The target is the bacterial ATP-dependent Clp protease proteolytic subunit, or a portion of it: MKTWFSIKAMADVVYVRIYDEIGGYGVKASTLTDEINACGNVSEIHLRIHSPGGDIFEGLAIYNALKNHPAKKIVHIEGMAASMA

The starting design is a 64-residue minibinder: EEYDDEIALLIFLYNMIVYYLRKNKGIDIGDPNFKKSVEEVVKEFSSVYPDAAEEFLKFLEKIQ

Here is the predicted structure of the unmutated complex.
Amino acid sequence: MKTWFSIKAMADVVYVRIYDEIGGYGVKASTLTDEINACGNVSEIHLRIHSPGGDIFEGLAIYNALKNHPAKKIVHIEGMAASMA
Amino acid sequence: EEYDDEIALLIFLYNMIVYYLRKNKGIDIGDPNFKKSVEEVVKEFSSVYPDAAEEFLKFLEKIQ
């Protein structure tokens, strides 16, 4: 089944890639956020985003889950549909 | 600075809203109503995520 994210946990660091339309393939953001929150003893979350965008409320759920997570966030926006002017 | 990660998350949310408006409303960055349309989207989620909405509106004013 296709998806738009991948997660790898290595020790206390979680690596998240978002690489396709968010909310696509019938895969909800809650699947991603539940997997992140199921990781214990996380000190850092590395988020790499190469995505056109997606469903706005799915994106908002991701935003809030990461904002509220106690780990340090390191975010790399490699590509999205719009750049800031 | 401590807030680099937070700014990146706000940029992520901004790009999500831009994509939504383009795909679902036919409103692109060049539209004269673009800024107003973004603000209307933020109002729709502000009842659920009021702190996120407030921070995002502040971010919008800085990039204008």
């Amino acid at each position: 089944m296709k998806t738009w994210f991948s997660i790898k946990a290595m020790a206390d660091v979680v690596y998240v890639r978002i690489y396709d339309e968010i909310g696509g393939y019938g895969v909800k953001a809650s699947t991603l956020t539940d997997e992140i929150n199921a990781c214990g003893n996380v000190s850092e979350i590395h988020l790499r985003i190469h995505s056109p965008g997606g469903d706005i409320f799915e994106g908002l759920a991701i935003y809030n889950a990461l904002k509220n997570h106690p780990a340090k966030k390191i975010v790399h926006i490699e590509g999205m549909a719009a750049s800031m002017a | 600075e401590e807030y680099d990660d937070e700014i990146a998350l706000l940029i992520f949310l901004y790009n999500m809203i831009v994509y939504y408006l383009r795909k679902n409303k036919g409103i692109d960055i060049g539209d004269p109503n673009f800024k107003k349309s973004v603000e209307e989207v933020v109002k729709e989620f502000s009842s659920v995520y009021p702190d996120a909405a407030e921070e995002f509106l502040k971010f919008l004013e800085k990039i204008q």

The site is largely hydrophobic. The binder's first helix lays L9, F12 and L13 against a target helix bearing L60, I62, Y63 and L66, while binder M16, Y19 and K23 reach the target loops around E21 and G53. The binder's second helix covers target F57 and L60, and its third meets target Y63 and M84. All structures and binding effects here are computed estimates that experiments would have to confirm. Each mutant is made from the best design so far, and its substitutions are kept only if it improves on that design.

Does L9I/I11L/A52E enhance binding to the target?

No, predicted binding falls sharply. Binder I9 keeps target Y63 and L66 but loses K67, L11 still meets target I77 and M84, and E52 puts a charge against target Y63. Target K67 also trades its salt bridge with binder E6 for one with E55. Altered branching or the added charge could be responsible.

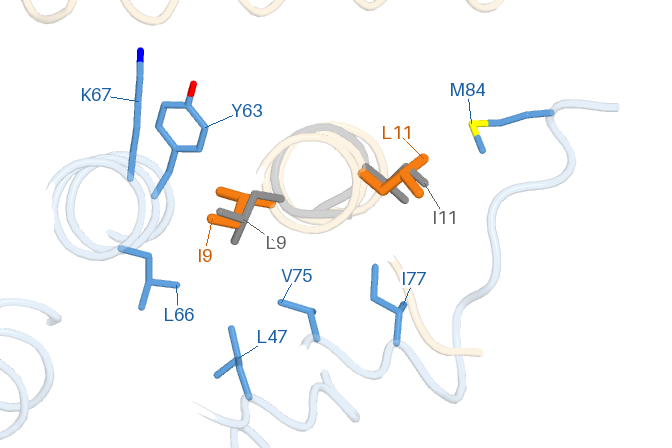
L9I and I11L near target Y63, L66, K67, I77 and M84, with old side chains gray, new ones orange and target residues blue. Dashes in these pictures mark polar contacts in a single prediction; the discussion ignores those that don't recur across predictions.

Is binding preserved, improved or reduced following L13Y/N15M?

Reduced, according to the prediction. Binder Y13 adds target G59 to the leucine's contacts. Binder M15 reaches target I77 but cannot make the asparagine's hydrogen bond to the backbone of target A82. The extra contact may not repay that loss, though neither substitution is tested alone.

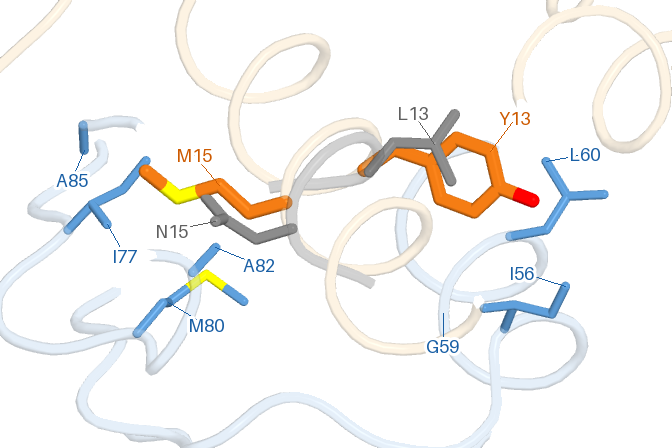
L13Y and N15M beside target G59, L60, I77, M80 and A82.

Is I17W positive, negative or null for affinity?

Most likely negative, as modelled. Tryptophan rests on target I56 just as isoleucine does, gaining no new partner, while binder K23 loses its salt bridge to target E21. The bulky ring may shift this end of the first helix.

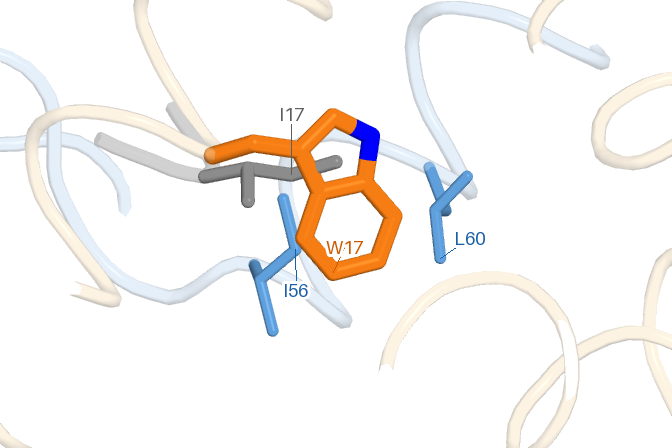
I17W beside target I56 and L60.

What is the expected effect of A8L/L10Y?

It is expected to diminish binding. Both enlarged side chains keep their partners, target V75 and Y63 respectively. Binder E55 gains a salt bridge to target K67, but binder Y14 leaves target M84. These contacts do not clearly explain the decline.

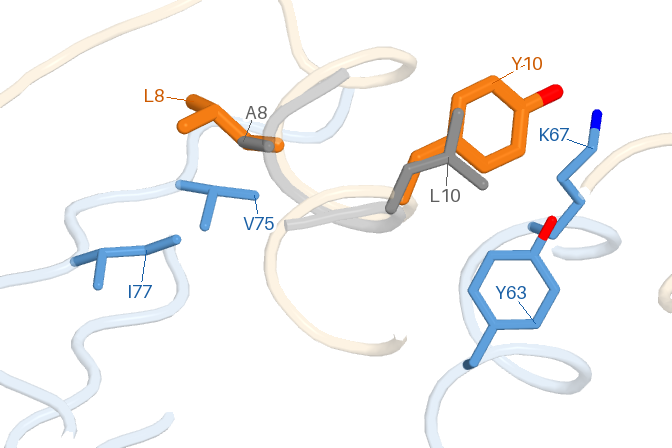
A8L and L10Y near target V75 and Y63.

Does L13I/F45L/I63V raise binding?

It doesn't; it lowers predicted binding. Binder I13 retains target L60 and Y63, and L45 adds target I56 to F57 and L60, but the shorter V63 no longer holds target M84. Losing that reach, or the aromatic ring at binder position 45, may be the cost.

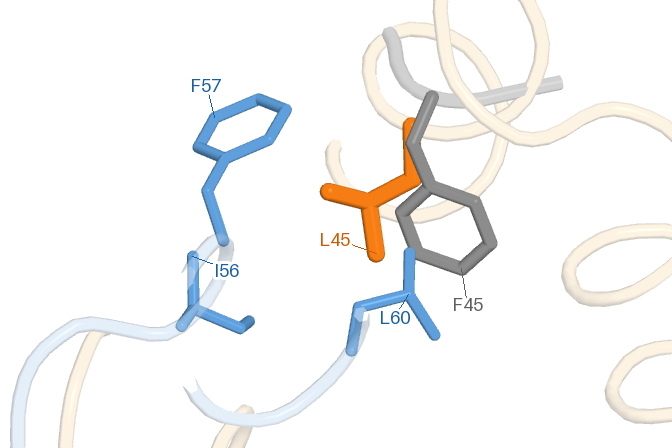
F45L against target I56, F57 and L60.

Is L10F/M16E/Y20M predicted to improve on the best design so far?

No, it is a large step backward. Binder F10 stays on target Y63, and M20 loses the tyrosine's faint contact with target I56. Binder E16 hydrogen-bonds to the backbone of target G54 but gives up the methionine's packing against target I22, I56, G59 and M80. A carboxylate in these nonpolar surroundings is plausibly costly, although the other substitutions may contribute.

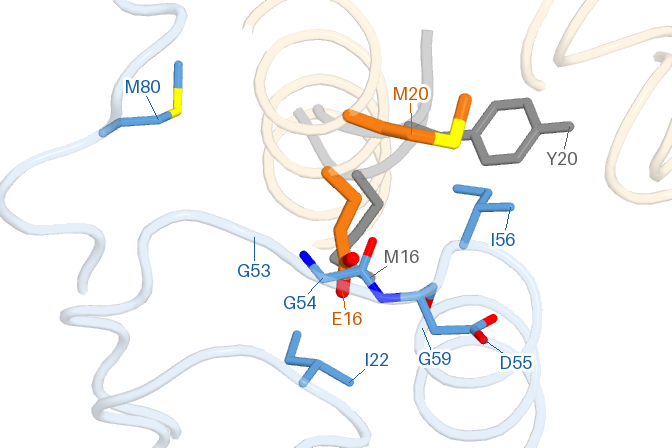
M16E and Y20M near target I22, G53, G54, I56 and M80.

Does L10F/Y14V enhance binding?

No, it reduces computed binding. Binder F10 only grazes target Y63, where leucine sits firmly, and V14 falls short of target M84, which also loses binder F59. Thinner cover over these target side chains is a likely cause.

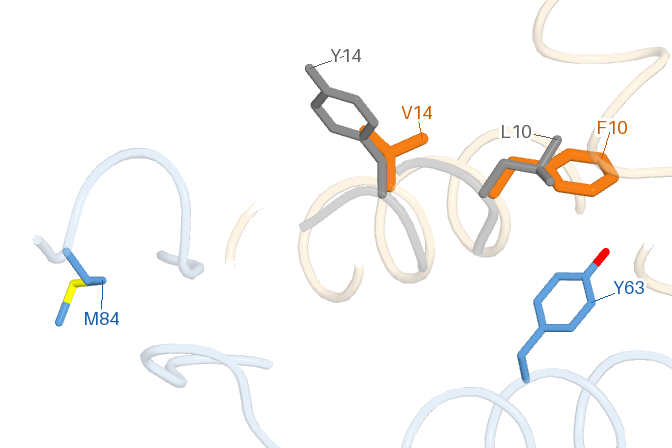
L10F and Y14V with target Y63 and M84.

Does Y49R leave binding preserved, improved or reduced?

Predicted binding is reduced. From a binder loop, arginine touches target L60 and N64 as tyrosine does, but forms no salt bridge. An aromatic ring probably suits this uncharged patch better than a flexible, charged chain.

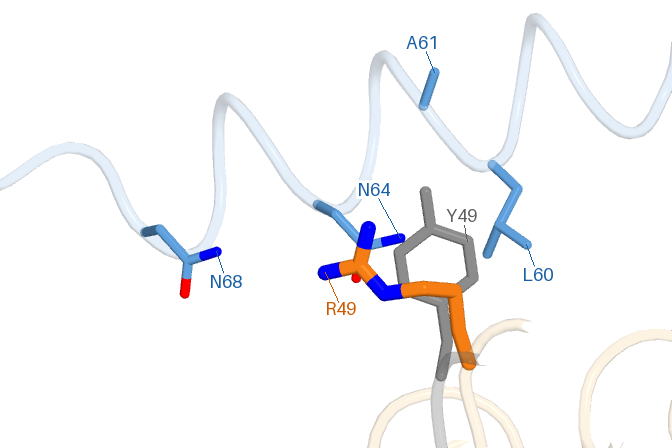
Y49R beside target L60 and N64.

How does Y20L rate for affinity: positive, negative or null?

Most likely strongly negative, by prediction. The original tyrosine only brushes target I56, and the mutant cannot be placed reliably on the target, so contacts cannot explain the drop.

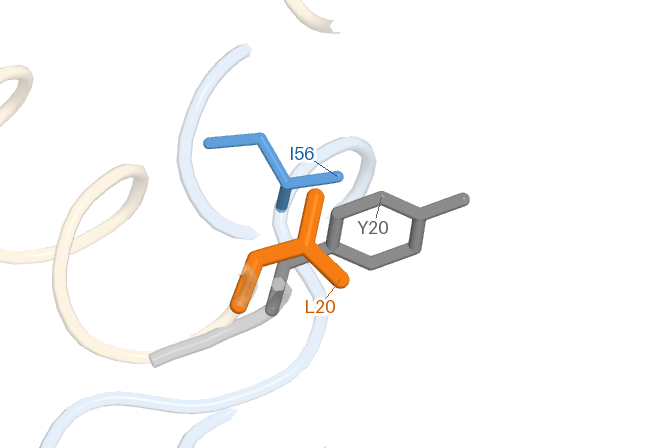
Y20L with target I56.

What is D5P expected to do to binding?

It is expected to enhance binding, and D5P is carried forward. Proline lies against target K73 as aspartate does, while binder M16 and I17 lose touch with target I56. The contacts show no obvious gain, but proline is often well tolerated at the start of a helix and may stiffen the binder there.

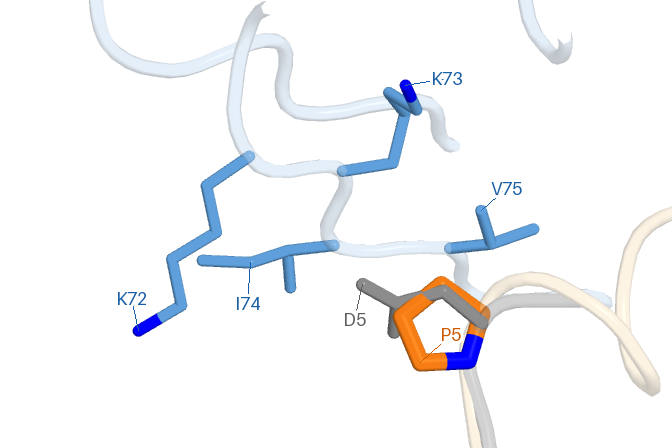
D5P beside target K73 and V75.

Does F59V raise binding?

It doesn't; modelled binding drops steeply. Phenylalanine reaches from the binder's third helix to target M84, and valine makes no lasting contact. The large ring probably helps bury that methionine and may also support the binder's fold.

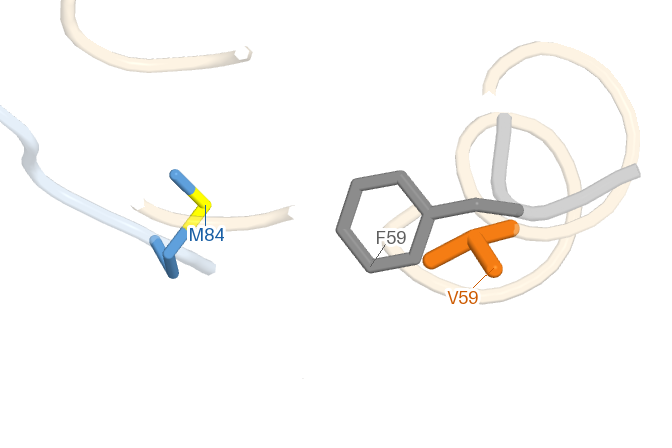
F59V with target M84.

Is F45V a predicted improvement on the best design so far?

No, a step backward. Valine on the binder's second helix keeps target L60 but loses F57. Both leucine and valine at this position appear in poorer mutants, which suggests that the broad aromatic surface is useful.

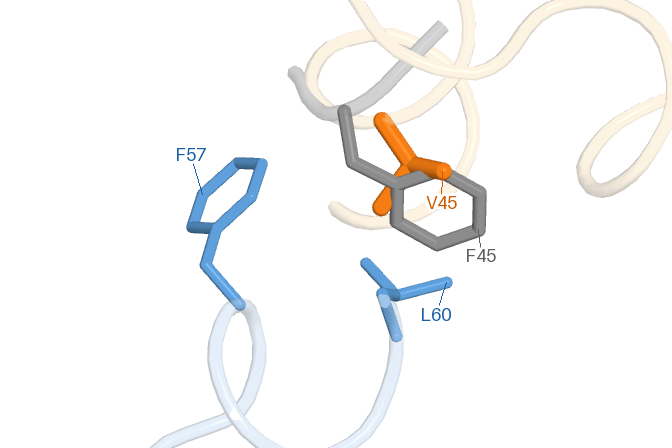
F45V against target F57 and L60.

Does N15W/M16Y enhance binding?

No, it is predicted to reduce it. Binder W15 trades target A82 for A81. Binder Y16 extends to target I56 and G59 and hydrogen-bonds to the target backbone at G54, D55 and G59. However, binder F12 loses target G59 and I62, and binder Y14 loses target M84. The larger rings may gain their contacts by displacing their neighbours.

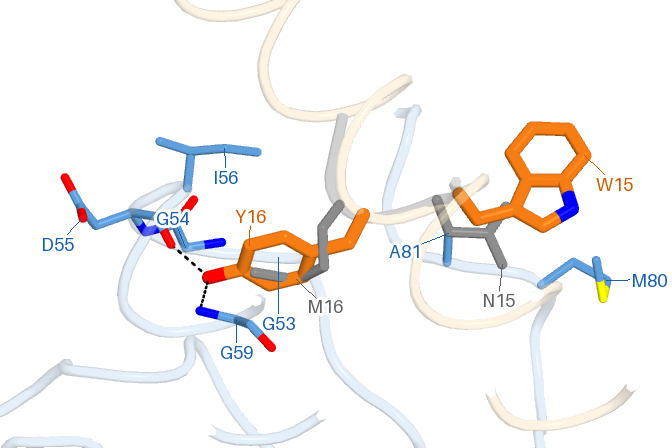
N15W and M16Y near target G54, D55, G59, M80 and A81.

Is binding preserved, improved or reduced after F12W?

Greatly reduced, as computed. Tryptophan keeps the phenylalanine's partners, target I22, I49, G59 and I62, and adds Y63 and I77. Yet binder Y19 loses target G54, and binder V48 loses target F57. The ring may overfill the pocket and disturb the fit elsewhere.

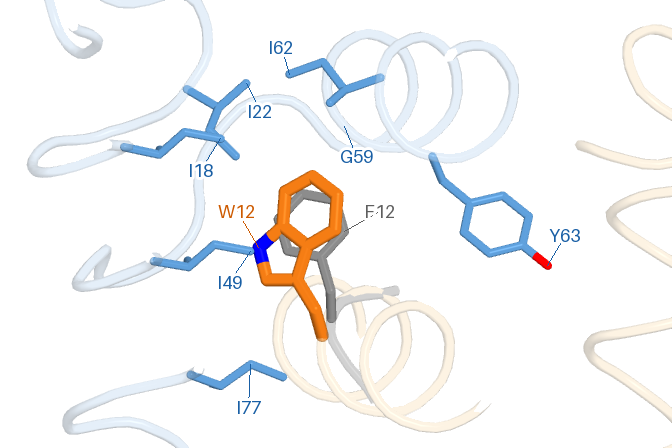
F12W among target I22, I49, I62, Y63 and I77.

Would M16V/E55D be positive, negative or null for affinity?

Most likely positive, as modelled, and both substitutions join D5P. Binder V16 settles on target I56, leaving the methionine's contacts with target I22, G53, G54 and D55. On the binder's third helix, the new aspartate forms a salt bridge with target K67, which the glutamate hardly touches, and binder L9 also meets that lysine. Either the compact hydrophobic side chain or the charge pair could supply the gain.

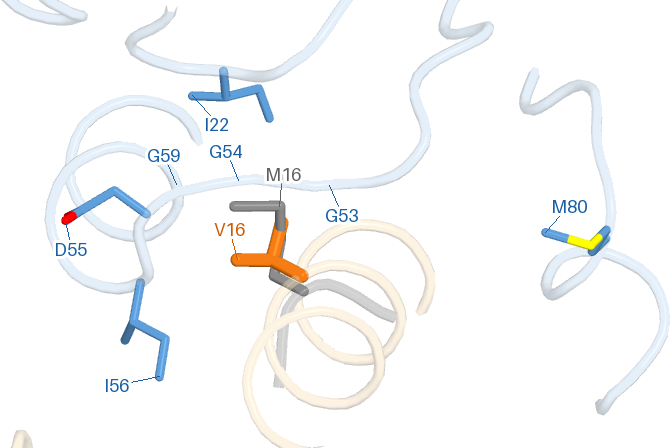
M16V near target I22, G53, G54 and I56.

What effect is expected from E1S/E2V/Y20W?

Enhanced binding is expected, and all three are kept. Binder S1 makes a backbone-to-backbone hydrogen bond with target I77, which the glutamate only skims. Binder V2 stays on target H76, and W20 on target I56. A less acidic tail may pair better with the target strand, and tryptophan may cover the isoleucine more fully, but their contributions cannot be separated.

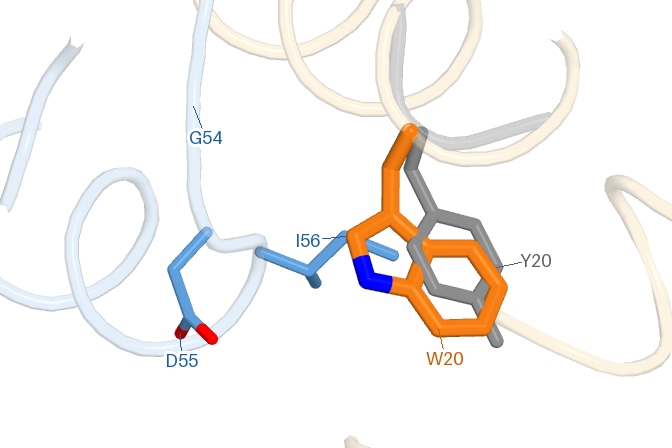
Y20W beside target G54, D55 and I56.

Does L10I/F12H raise binding?

It doesn't; predicted binding is far lower. Binder I10 still meets target Y63, but H12 keeps only target I49, losing I22, G59, I62 and M80. A new hydrogen bond from binder D55 to target Y63 does not compensate. The smaller, polar ring probably fills this hydrophobic pocket poorly.

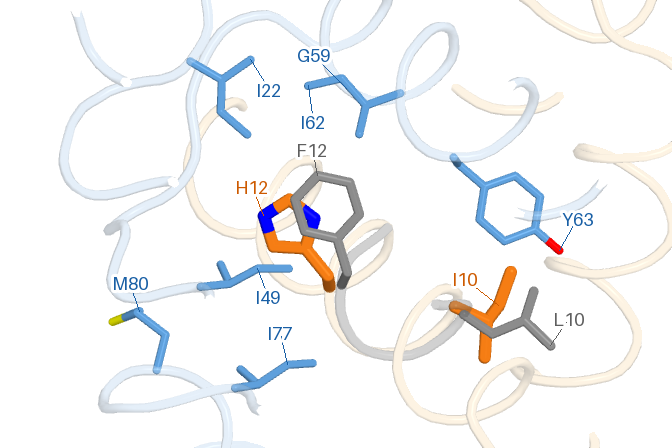
L10I and F12H near target I22, I49, I62, Y63 and M80.

Which design comes out best overall?

It carries E1S/E2V/D5P/M16V/Y20W/E55D, has a confidently modelled interface and is predicted to bind far better than the starting design. Its sequence is: SVYDPEIALLIFLYNVIVYWLRKNKGIDIGDPNFKKSVEEVVKEFSSVYPDAAEDFLKFLEKIQ

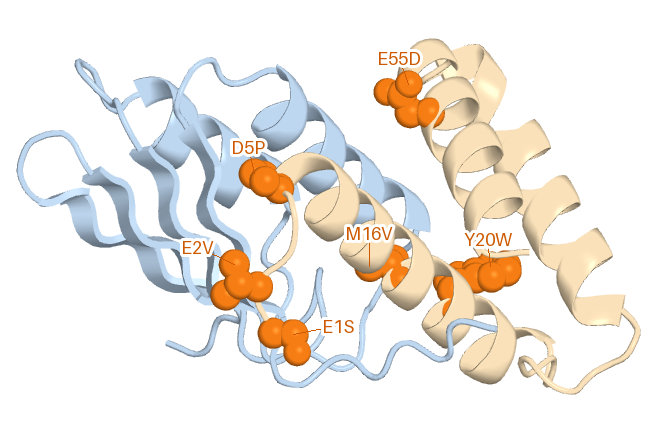
The final complex, with the target pale blue, the binder pale orange and side chains that differ from the start as orange spheres.

What does this target want from a binder?

The predictions favor a hydrophobic first helix, with F12 in the pocket formed by target I22, I49 and I62, and binder L9, L10 and L13 around target Y63. They favor aromatic binder residues F45 and Y49 over target F57 and L60, Y14 and F59 against target M84, and an aromatic ring at binder position 20 near target I56. Binder Y19 and K23 supply polar contacts to target E21.

They also favor proline at binder position 5 and, as parts of combined changes, valine at 16, aspartate at 55 and an uncharged tip along the target strand, although binder V16 and D55 are not among the final design's steady contacts. They argue against shrinking the aromatic side chains, putting tryptophan or histidine at binder position 12, adding bulk at 15 to 17, or placing charge at 16 or 49. Touching more of the target does not by itself improve predicted binding.